Mutating a minibinder against Streptomyces RegA

The target is RegA from Streptomyces, possibly a single domain of it: MRHNDRGKDRVRIRGGRLRELRIQRGLHTQRQLAEALGCARSSVTTWEASKSVPRPAMLFRIAALLDASPDDLIDASRVKLKTLRTACGLRQSDMAEALGVAPSTYCDVERQRQAIPDRWFPILAKILSQPESAVRELLSSA

The starting minibinder is: SEEERERRRNQREADIQVLPLLVRAARSGDPEEKRRIHRQAIKIAAEYDDEIAKILLKEFDANQ

In silico complex, binder last:
């Protein structure tokens, strides 16, 4: 079975930071954190190993319990155009249609073989329901 | 069941709406902007996920 690269181009949890905060708050074992959250110990194990990402509700619970901000616990450095498309549940063909380009053209840009054309940003902003400036910031260093 | 499918669909919708906000907050250097974005994300997620709504009531109603 081929490995899916879902986790490479997504928001990921900062597992090391989670572990540090847990210990700082006196929860010296993963079991103690799991008990405090009311979740399985294996969930904490996979989060701290950065092998899985909590859903938003659990992320907020973790942050509140550890007196931290949710964004201190996530790694957004690998967010790319593909990350945003898949989060919206869109296929590459949906993006190509919305942008008015050939599917191969979209694919090349998504794979970073070409720069994101400037004219795409107003359309991307509409697709993502975000201000154009925010989309430019999200994708500027990808 | 249909209830489970609807719940999963709602959770996915919440994740889609919240993800760009979490990324924007994570990249912001302004603590007040981060808090505003997090509030927005929590409110959006609560519309789709009853567990988030319960967490908001517990986490914020006692004081603020």
């Amino acid at each position: 079975m081929r490995h899916n690269d879902r986790g490479k181009d997504r928001v990921r949890i900062r597992g090391g930071r989670l572990r540090e905060l847990r210990i700082q708050r006196g929860l010296h074992t993963q079991r103690q954190l799991a008990e405090a959250l009311g979740c399985a110990r294996s969930s904490v194990t996979t989060w701290e190993a950065s092998k899985s990402v909590p859903r938003p509700a659990m992320l907020f619970r973790i942050a509140a319990l550890l007196d931290a901000s949710p964004d201190d616990l996530i790694d957004a450095s690998r967010v790319k155009l593909k990350t945003l498309r898949t989060a919206c549940g869109l296929r590459q063909s949906d993006m190509a249609e919305a942008l008015g380009v050939a599917p191969s053209t979209y694919c090349d840009v998504e794979r970073q073989r070409q720069a994101i054309p400037d004219r795409w940003f107003p359309i991307l902003a509409k697709i993502l329901s975000q201000p154009e400036s925010a989309v430019r910031e999200l994708l500027s260093s990808a | 069941s249909e209830e489970e499918r609807e719940r999963r669909r709602n959770q996915r919708e919440a994740d889609i709406q919240v993800l760009p906000l979490l990324v924007r907050a994570a990249r912001s250097g302004d603590p007040e902007e981060k808090r505003r974005i997090h509030r927005q994300a929590i409110k959006i997620a609560a519309e789709y996920d009853d567990e988030i709504a319960k967490i908001l009531l517990k986490e914020f109603d006692a004081n603020q």

All structures and binding outcomes here are computed, and none has been measured.

Trial 1 puts L21P into the starting design, the first baseline. L21, in the binder's first helix, only grazes target Q130. Is predicted binding weaker or stronger with L21P?

Result: Weaker. The model cannot place the variant reliably. Proline lacks the backbone NH used in helical hydrogen bonds, so it probably distorts the helix here.

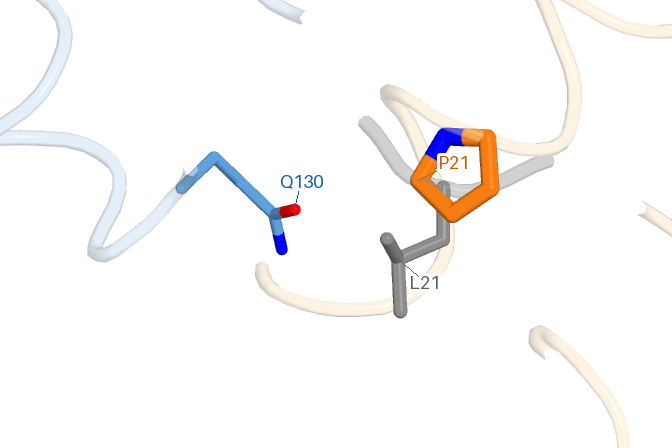
L21P beside target Q130, with the old side chain gray, the new one orange and target residues blue. Dashes in these pictures mark polar contacts in a single prediction; only those that persist from model to model count as bonds in the text.

Trial 2 is V23N/E59D. Binder V23, in helix 1, rests against target V79 and L138, while binder E59, in helix 3, brushes target A64. Would this variant be expected to lose grip?

Result: Yes, its predicted grip loosens. No dependable bound structure emerges. Polar asparagine may suit the hydrophobic patch poorly, but the two mutations cannot be separated.

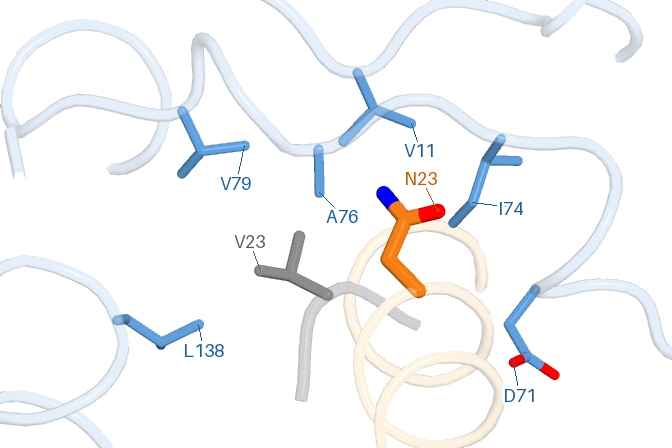
V23N overlaid on the earlier pose, near target A76, V79 and L138.

Trial 3 is L22K, replacing a helix 1 leucine that lies against target L59 and F60. Does the model make this a weaker binder?

Result: Yes, weaker. Its placement is uncertain, plausibly because burying a charge against these hydrophobic residues is costly.

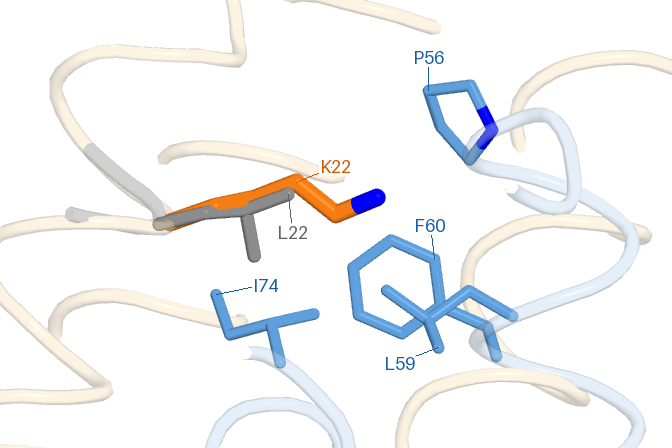
L22K overlaid on the earlier pose, among target P56, L59, F60 and I74.

Trial 4 is A25N, at a helix 1 alanine just within reach of target D71. Is modelled binding better or worse than the baseline's?

Result: Worse. There are no trustworthy contacts to explain it, though asparagine is polar and a poorer helix former than alanine, and either could matter.

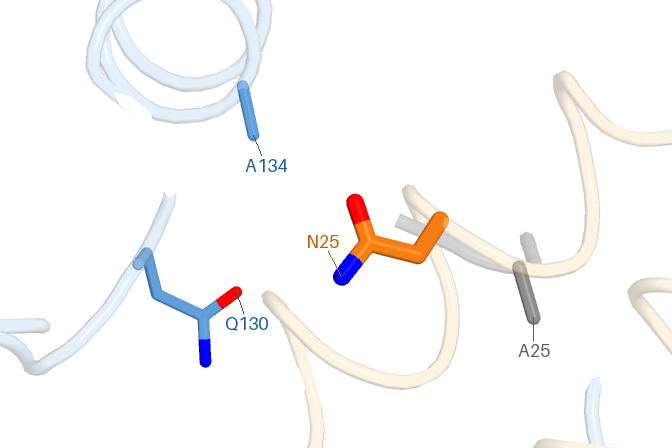
A25N overlaid on the earlier pose, with target Q130 and A134.

Trial 5 is L22T, again at the leucine that meets target L59 and F60. Does it weaken or strengthen the predicted association?

Result: It does neither, and the baseline stays. T22 only skims target I74, and binder I52 and I55 lose their contacts with target A57 and R61. The contacts do not explain this tolerance, but a small neutral residue seems easier to accommodate than lysine.

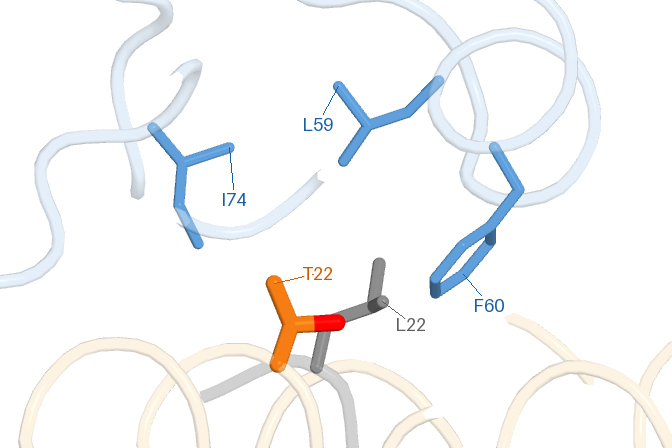
L22T with target L59, F60 and I74.

Trial 6 is D15G. Binder D15, in helix 1, forms a salt bridge with target R55 and touches target P56. Is the computed binding weaker or stronger?

Result: Weaker. The model settles on no clear complex. Glycine removes the charge and makes helices more flexible, and both may contribute.

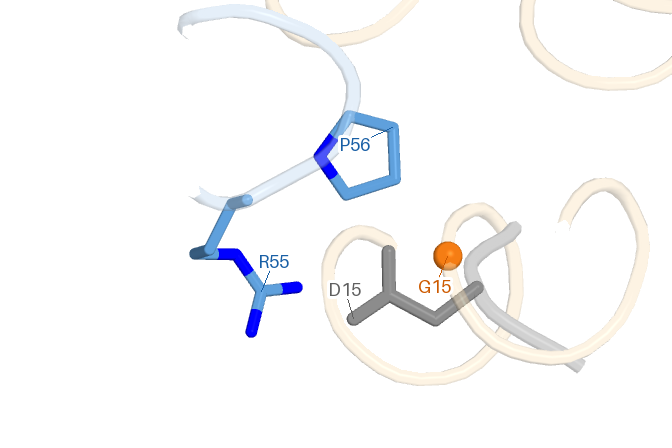
D15G overlaid on the earlier pose, beside target R55 and P56.

Trial 7 is K34M/H38K, in helix 2. Binder K34 makes a salt bridge with target D71, and binder H38 leans on target P70. Would the variant lose grip in the model?

Result: Yes, its grip would loosen. It cannot be positioned with confidence. Methionine cannot keep the salt bridge, a possible cause, although replacing the histidine may matter as much.

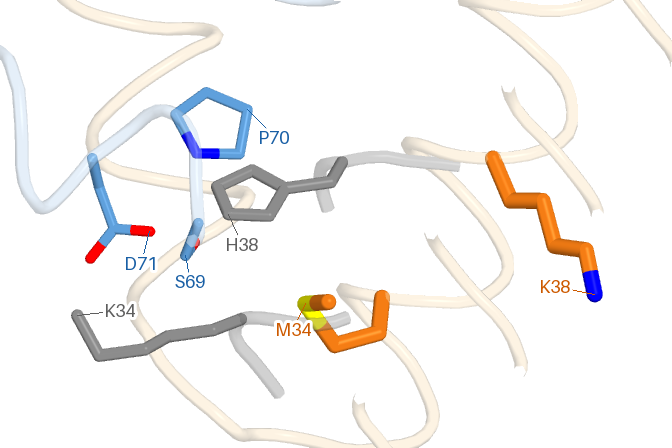
K34M/H38K overlaid on the earlier pose, near target S69, P70 and D71.

Trial 8 is D15S/A26L, in helix 1. Binder D15 pairs with target R55, and binder A26 sits against target I74. Do these mutations make a weaker predicted binder?

Result: Yes, weaker. The bound arrangement is unresolved. Serine gives up the charge pair and leucine may crowd its neighbors, but neither is tested alone.

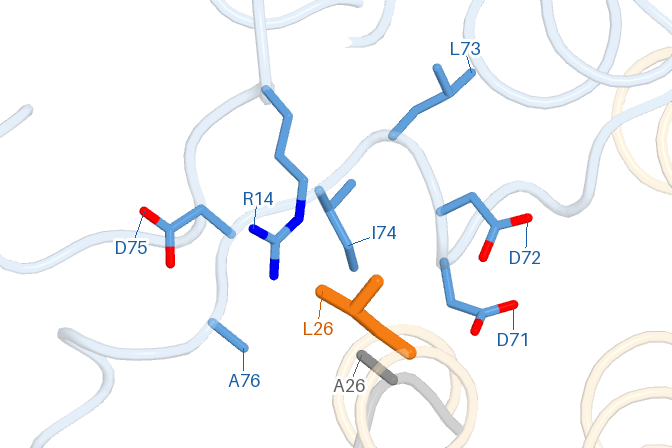
A26L overlaid on the earlier pose, near target D71, I74 and A76.

Trial 9 is P20Y/L21N. Both helix 1 residues meet target Q130, the leucine only faintly. Is the variant expected to bind better or worse than the baseline?

Result: Worse. With no reliable structure, it is unclear whether the bulky tyrosine, the polar asparagine or both are responsible.

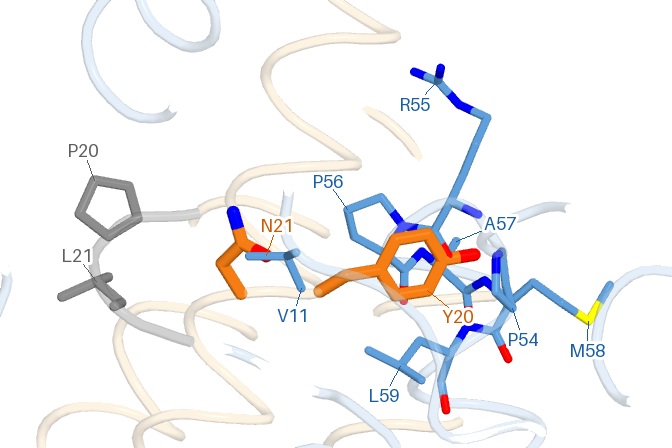
P20Y/L21N overlaid on the earlier pose, with target V11 and P54 through L59.

Trial 10 is Q11N/L19F, in helix 1. Binder Q11 touches target R55 and hydrogen bonds to it through its own backbone, while binder L19 grazes target V11, T83 and A87. Does the pair weaken or strengthen the modelled association?

Result: It strengthens it greatly, and Q11N/L19F becomes the baseline. F19 presses against target P56 and A87. N11 still touches target R55 without the hydrogen bond, and binder I52 and I55 leave target A57 and R61. The aromatic ring plausibly fills space that leucine leaves open, though the gain belongs to the pair.

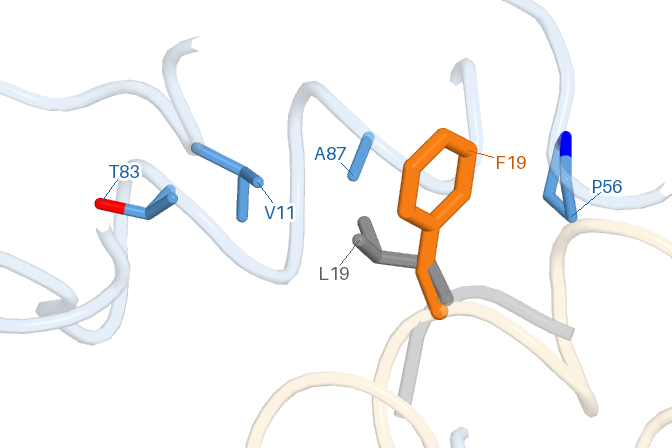
L19F among target V11, P56, T83 and A87.

Trial 11 is I42L, at a helix 2 isoleucine resting on target F60. Would this variant be predicted to lose grip?

Result: No, its predicted grip tightens, and I42L joins the baseline. L42 keeps the contact with target F60, and binder V23 gains one with target A76. Leucine, unbranched at its beta carbon, may suit the helix better and allow a closer fit.

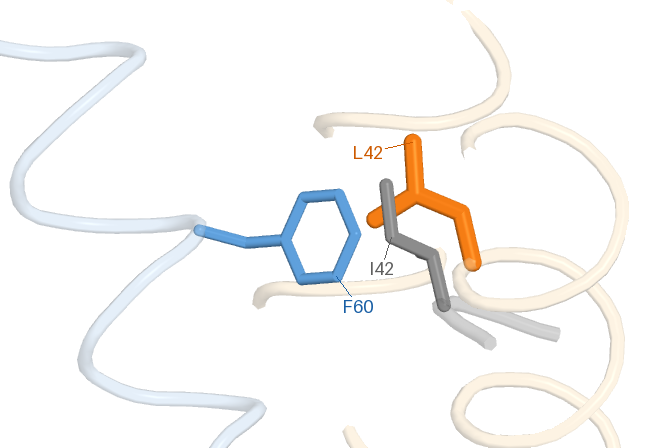
I42L against target F60.

Trial 12 is R27F. Binder R27, in helix 1, hydrogen bonds to the backbone of target A76, V79 and L138. Does the mutation make computed binding weaker?

Result: Yes, weaker. F27 touches target A76 and L138, but its ring cannot donate those hydrogen bonds, the likely cost. Binder F19, P20 and V23 also lose contact with target T83, Q130 and A76, respectively.

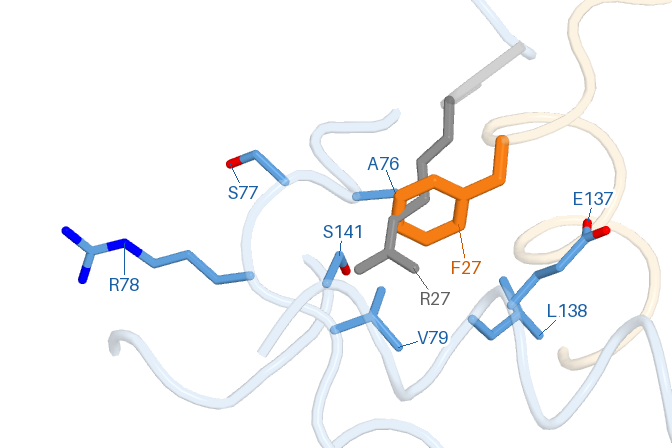
R27F near target A76, S77, V79, E137 and L138.

Trial 13 is V18W/R27F. Binder V18, in helix 1, touches target P56, and binder R27 bonds to the target backbone. Is predicted binding better or worse than the baseline's?

Result: Much worse. W18 spreads over target P56, L59 and F60, and F27 over target A76, V79 and L138, but the arginine's hydrogen bonds are gone. Since R27F alone costs less, tryptophan appears to add a penalty, perhaps through its bulk.

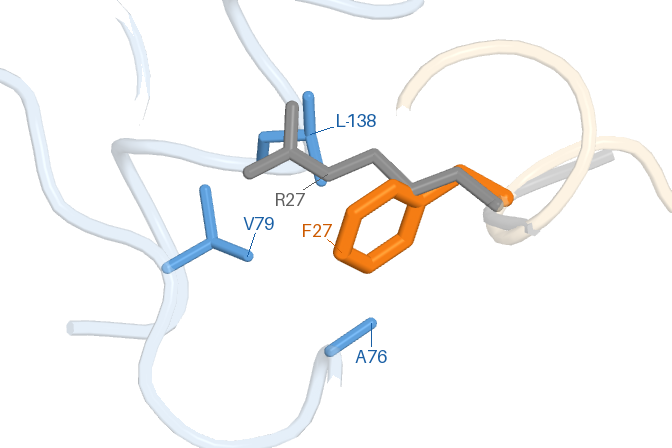
R27F with target A76, V79 and L138, the old binder overlaid on the new pose.

Trial 14 is L21V, at a helix 1 leucine that now lies against target Q130. Does it weaken or strengthen the computed association?

Result: It weakens it sharply. V21 scarcely reaches target Q130. Binder F19 and V23 lose target T83 and A76, while binder R27 gains packing against that alanine. Shorter, beta-branched valine may compromise both reach and helix stability, and proline and asparagine, the other replacements here, are also poorer helix formers than leucine.

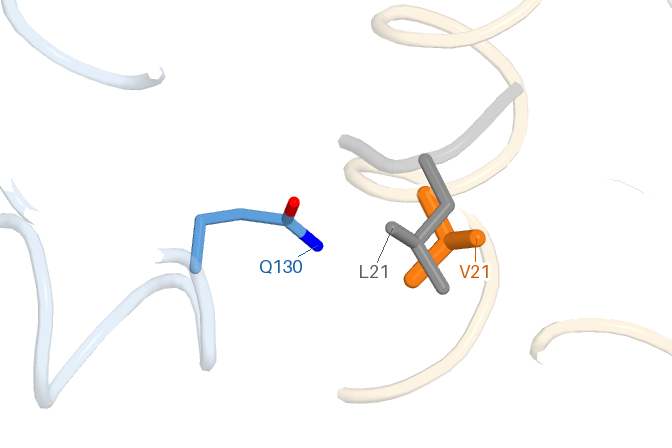
L21V beside target Q130.

Trial 15 is A25R/A41R. Binder A25 lightly brushes target D71, and binder A41, in helix 2, sits against target F60. Is modelled binding weaker or stronger?

Result: Far weaker. No convincing complex is predicted. A long, charged side chain may not fit against target F60, but either arginine could be responsible.

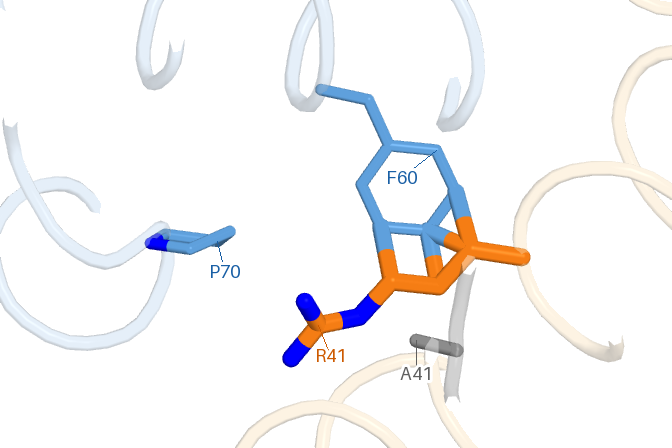
A41R with target F60 and P70.

Trial 16 is V23L/A26N, in helix 1. Binder V23 contacts target A76, V79 and L138, and binder A26 contacts target D71 and I74. Would this variant be expected to lose grip?

Result: No, its predicted grip stays about the same, and the baseline is kept. L23 meets target V11 instead, and N26 hydrogen bonds to the backbone of target D71 and I74. Binder P20, L22 and A25 gain packing, while F19 loses target T83 and R27 its bond to target V79. Gains and losses may cancel.

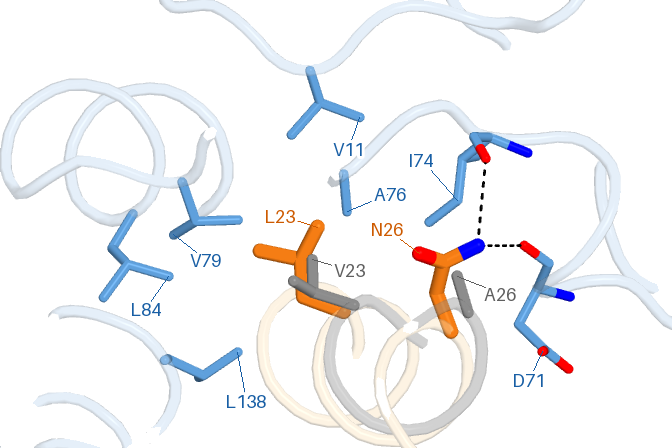
V23L/A26N among target V11, D71, I74, A76, V79 and L138.

Trial 17 is A25L, at the helix 1 alanine that only just reaches target D71. Does it make a weaker binder in the model?

Result: No, a stronger one, and A25L is carried forward. L25 lies against target P70 and D71, and the binder shifts. D15 gains packing with target R55 and a hydrogen bond to the backbone of target A57, and V18 reaches target F60. Binder N11, F19 and L22 leave target R55, V11 and P56, respectively. Unlike asparagine, leucine offers nonpolar reach and favors a helix, which may explain their opposite outcomes.

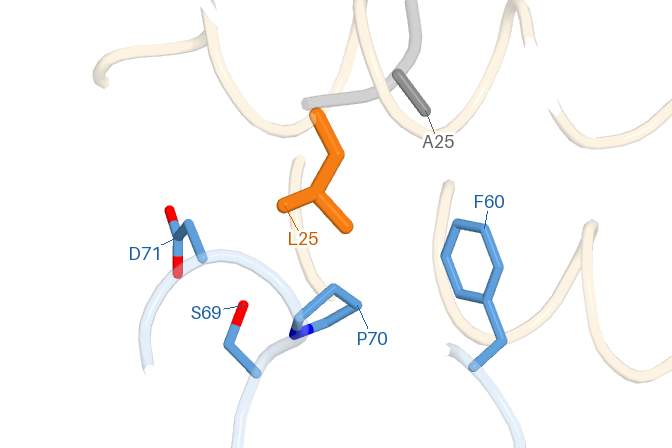
A25L with target F60, S69, P70 and D71.

The best design overall carries Q11N/L19F/A25L/I42L and is predicted to bind far better than the start, with a confidently modelled interface. Its sequence is: SEEERERRRNNREADIQVFPLLVRLARSGDPEEKRRIHRQALKIAAEYDDEIAKILLKEFDANQ

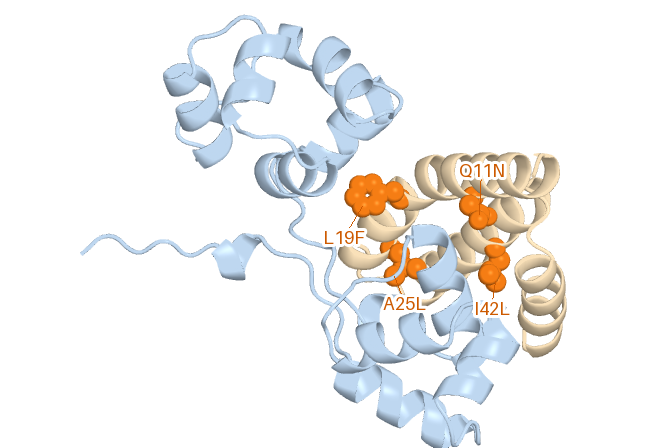
The final complex, with the target pale blue, the binder pale orange and the side chains that differ from the start as orange spheres.

What does RegA want from a binder? The predictions favor a largely nonpolar face on helix 1, with aromatic F19 (introduced together with Q11N) against target P56, L84 and L138, V23 against target V79 and L138, and L25 against target P70 and D71. Leucine is preferred at binder position 21, while position 22, by target L59 and F60, accepts leucine or threonine. On helix 2, H38 and small A41 cover target F60, and L42, favored over isoleucine, ends up against target R61 and A64.

Around this core, the predictions favor keeping polar partners: binder D15 for target R55, binder K34 for target D71, and binder R27 for the backbone around target V79 and L138. Binder R24 and D50 also form salt bridges with target E137 and R61, though no trial tests them.

The predictions disfavor proline or valine at binder position 21, glycine at 15, lysine at 22, asparagine at 25 and phenylalanine at 27. Tryptophan at 18, asparagine at 23, leucine at 26 and arginine at 41 are also suspect, although each appears only alongside another mutation.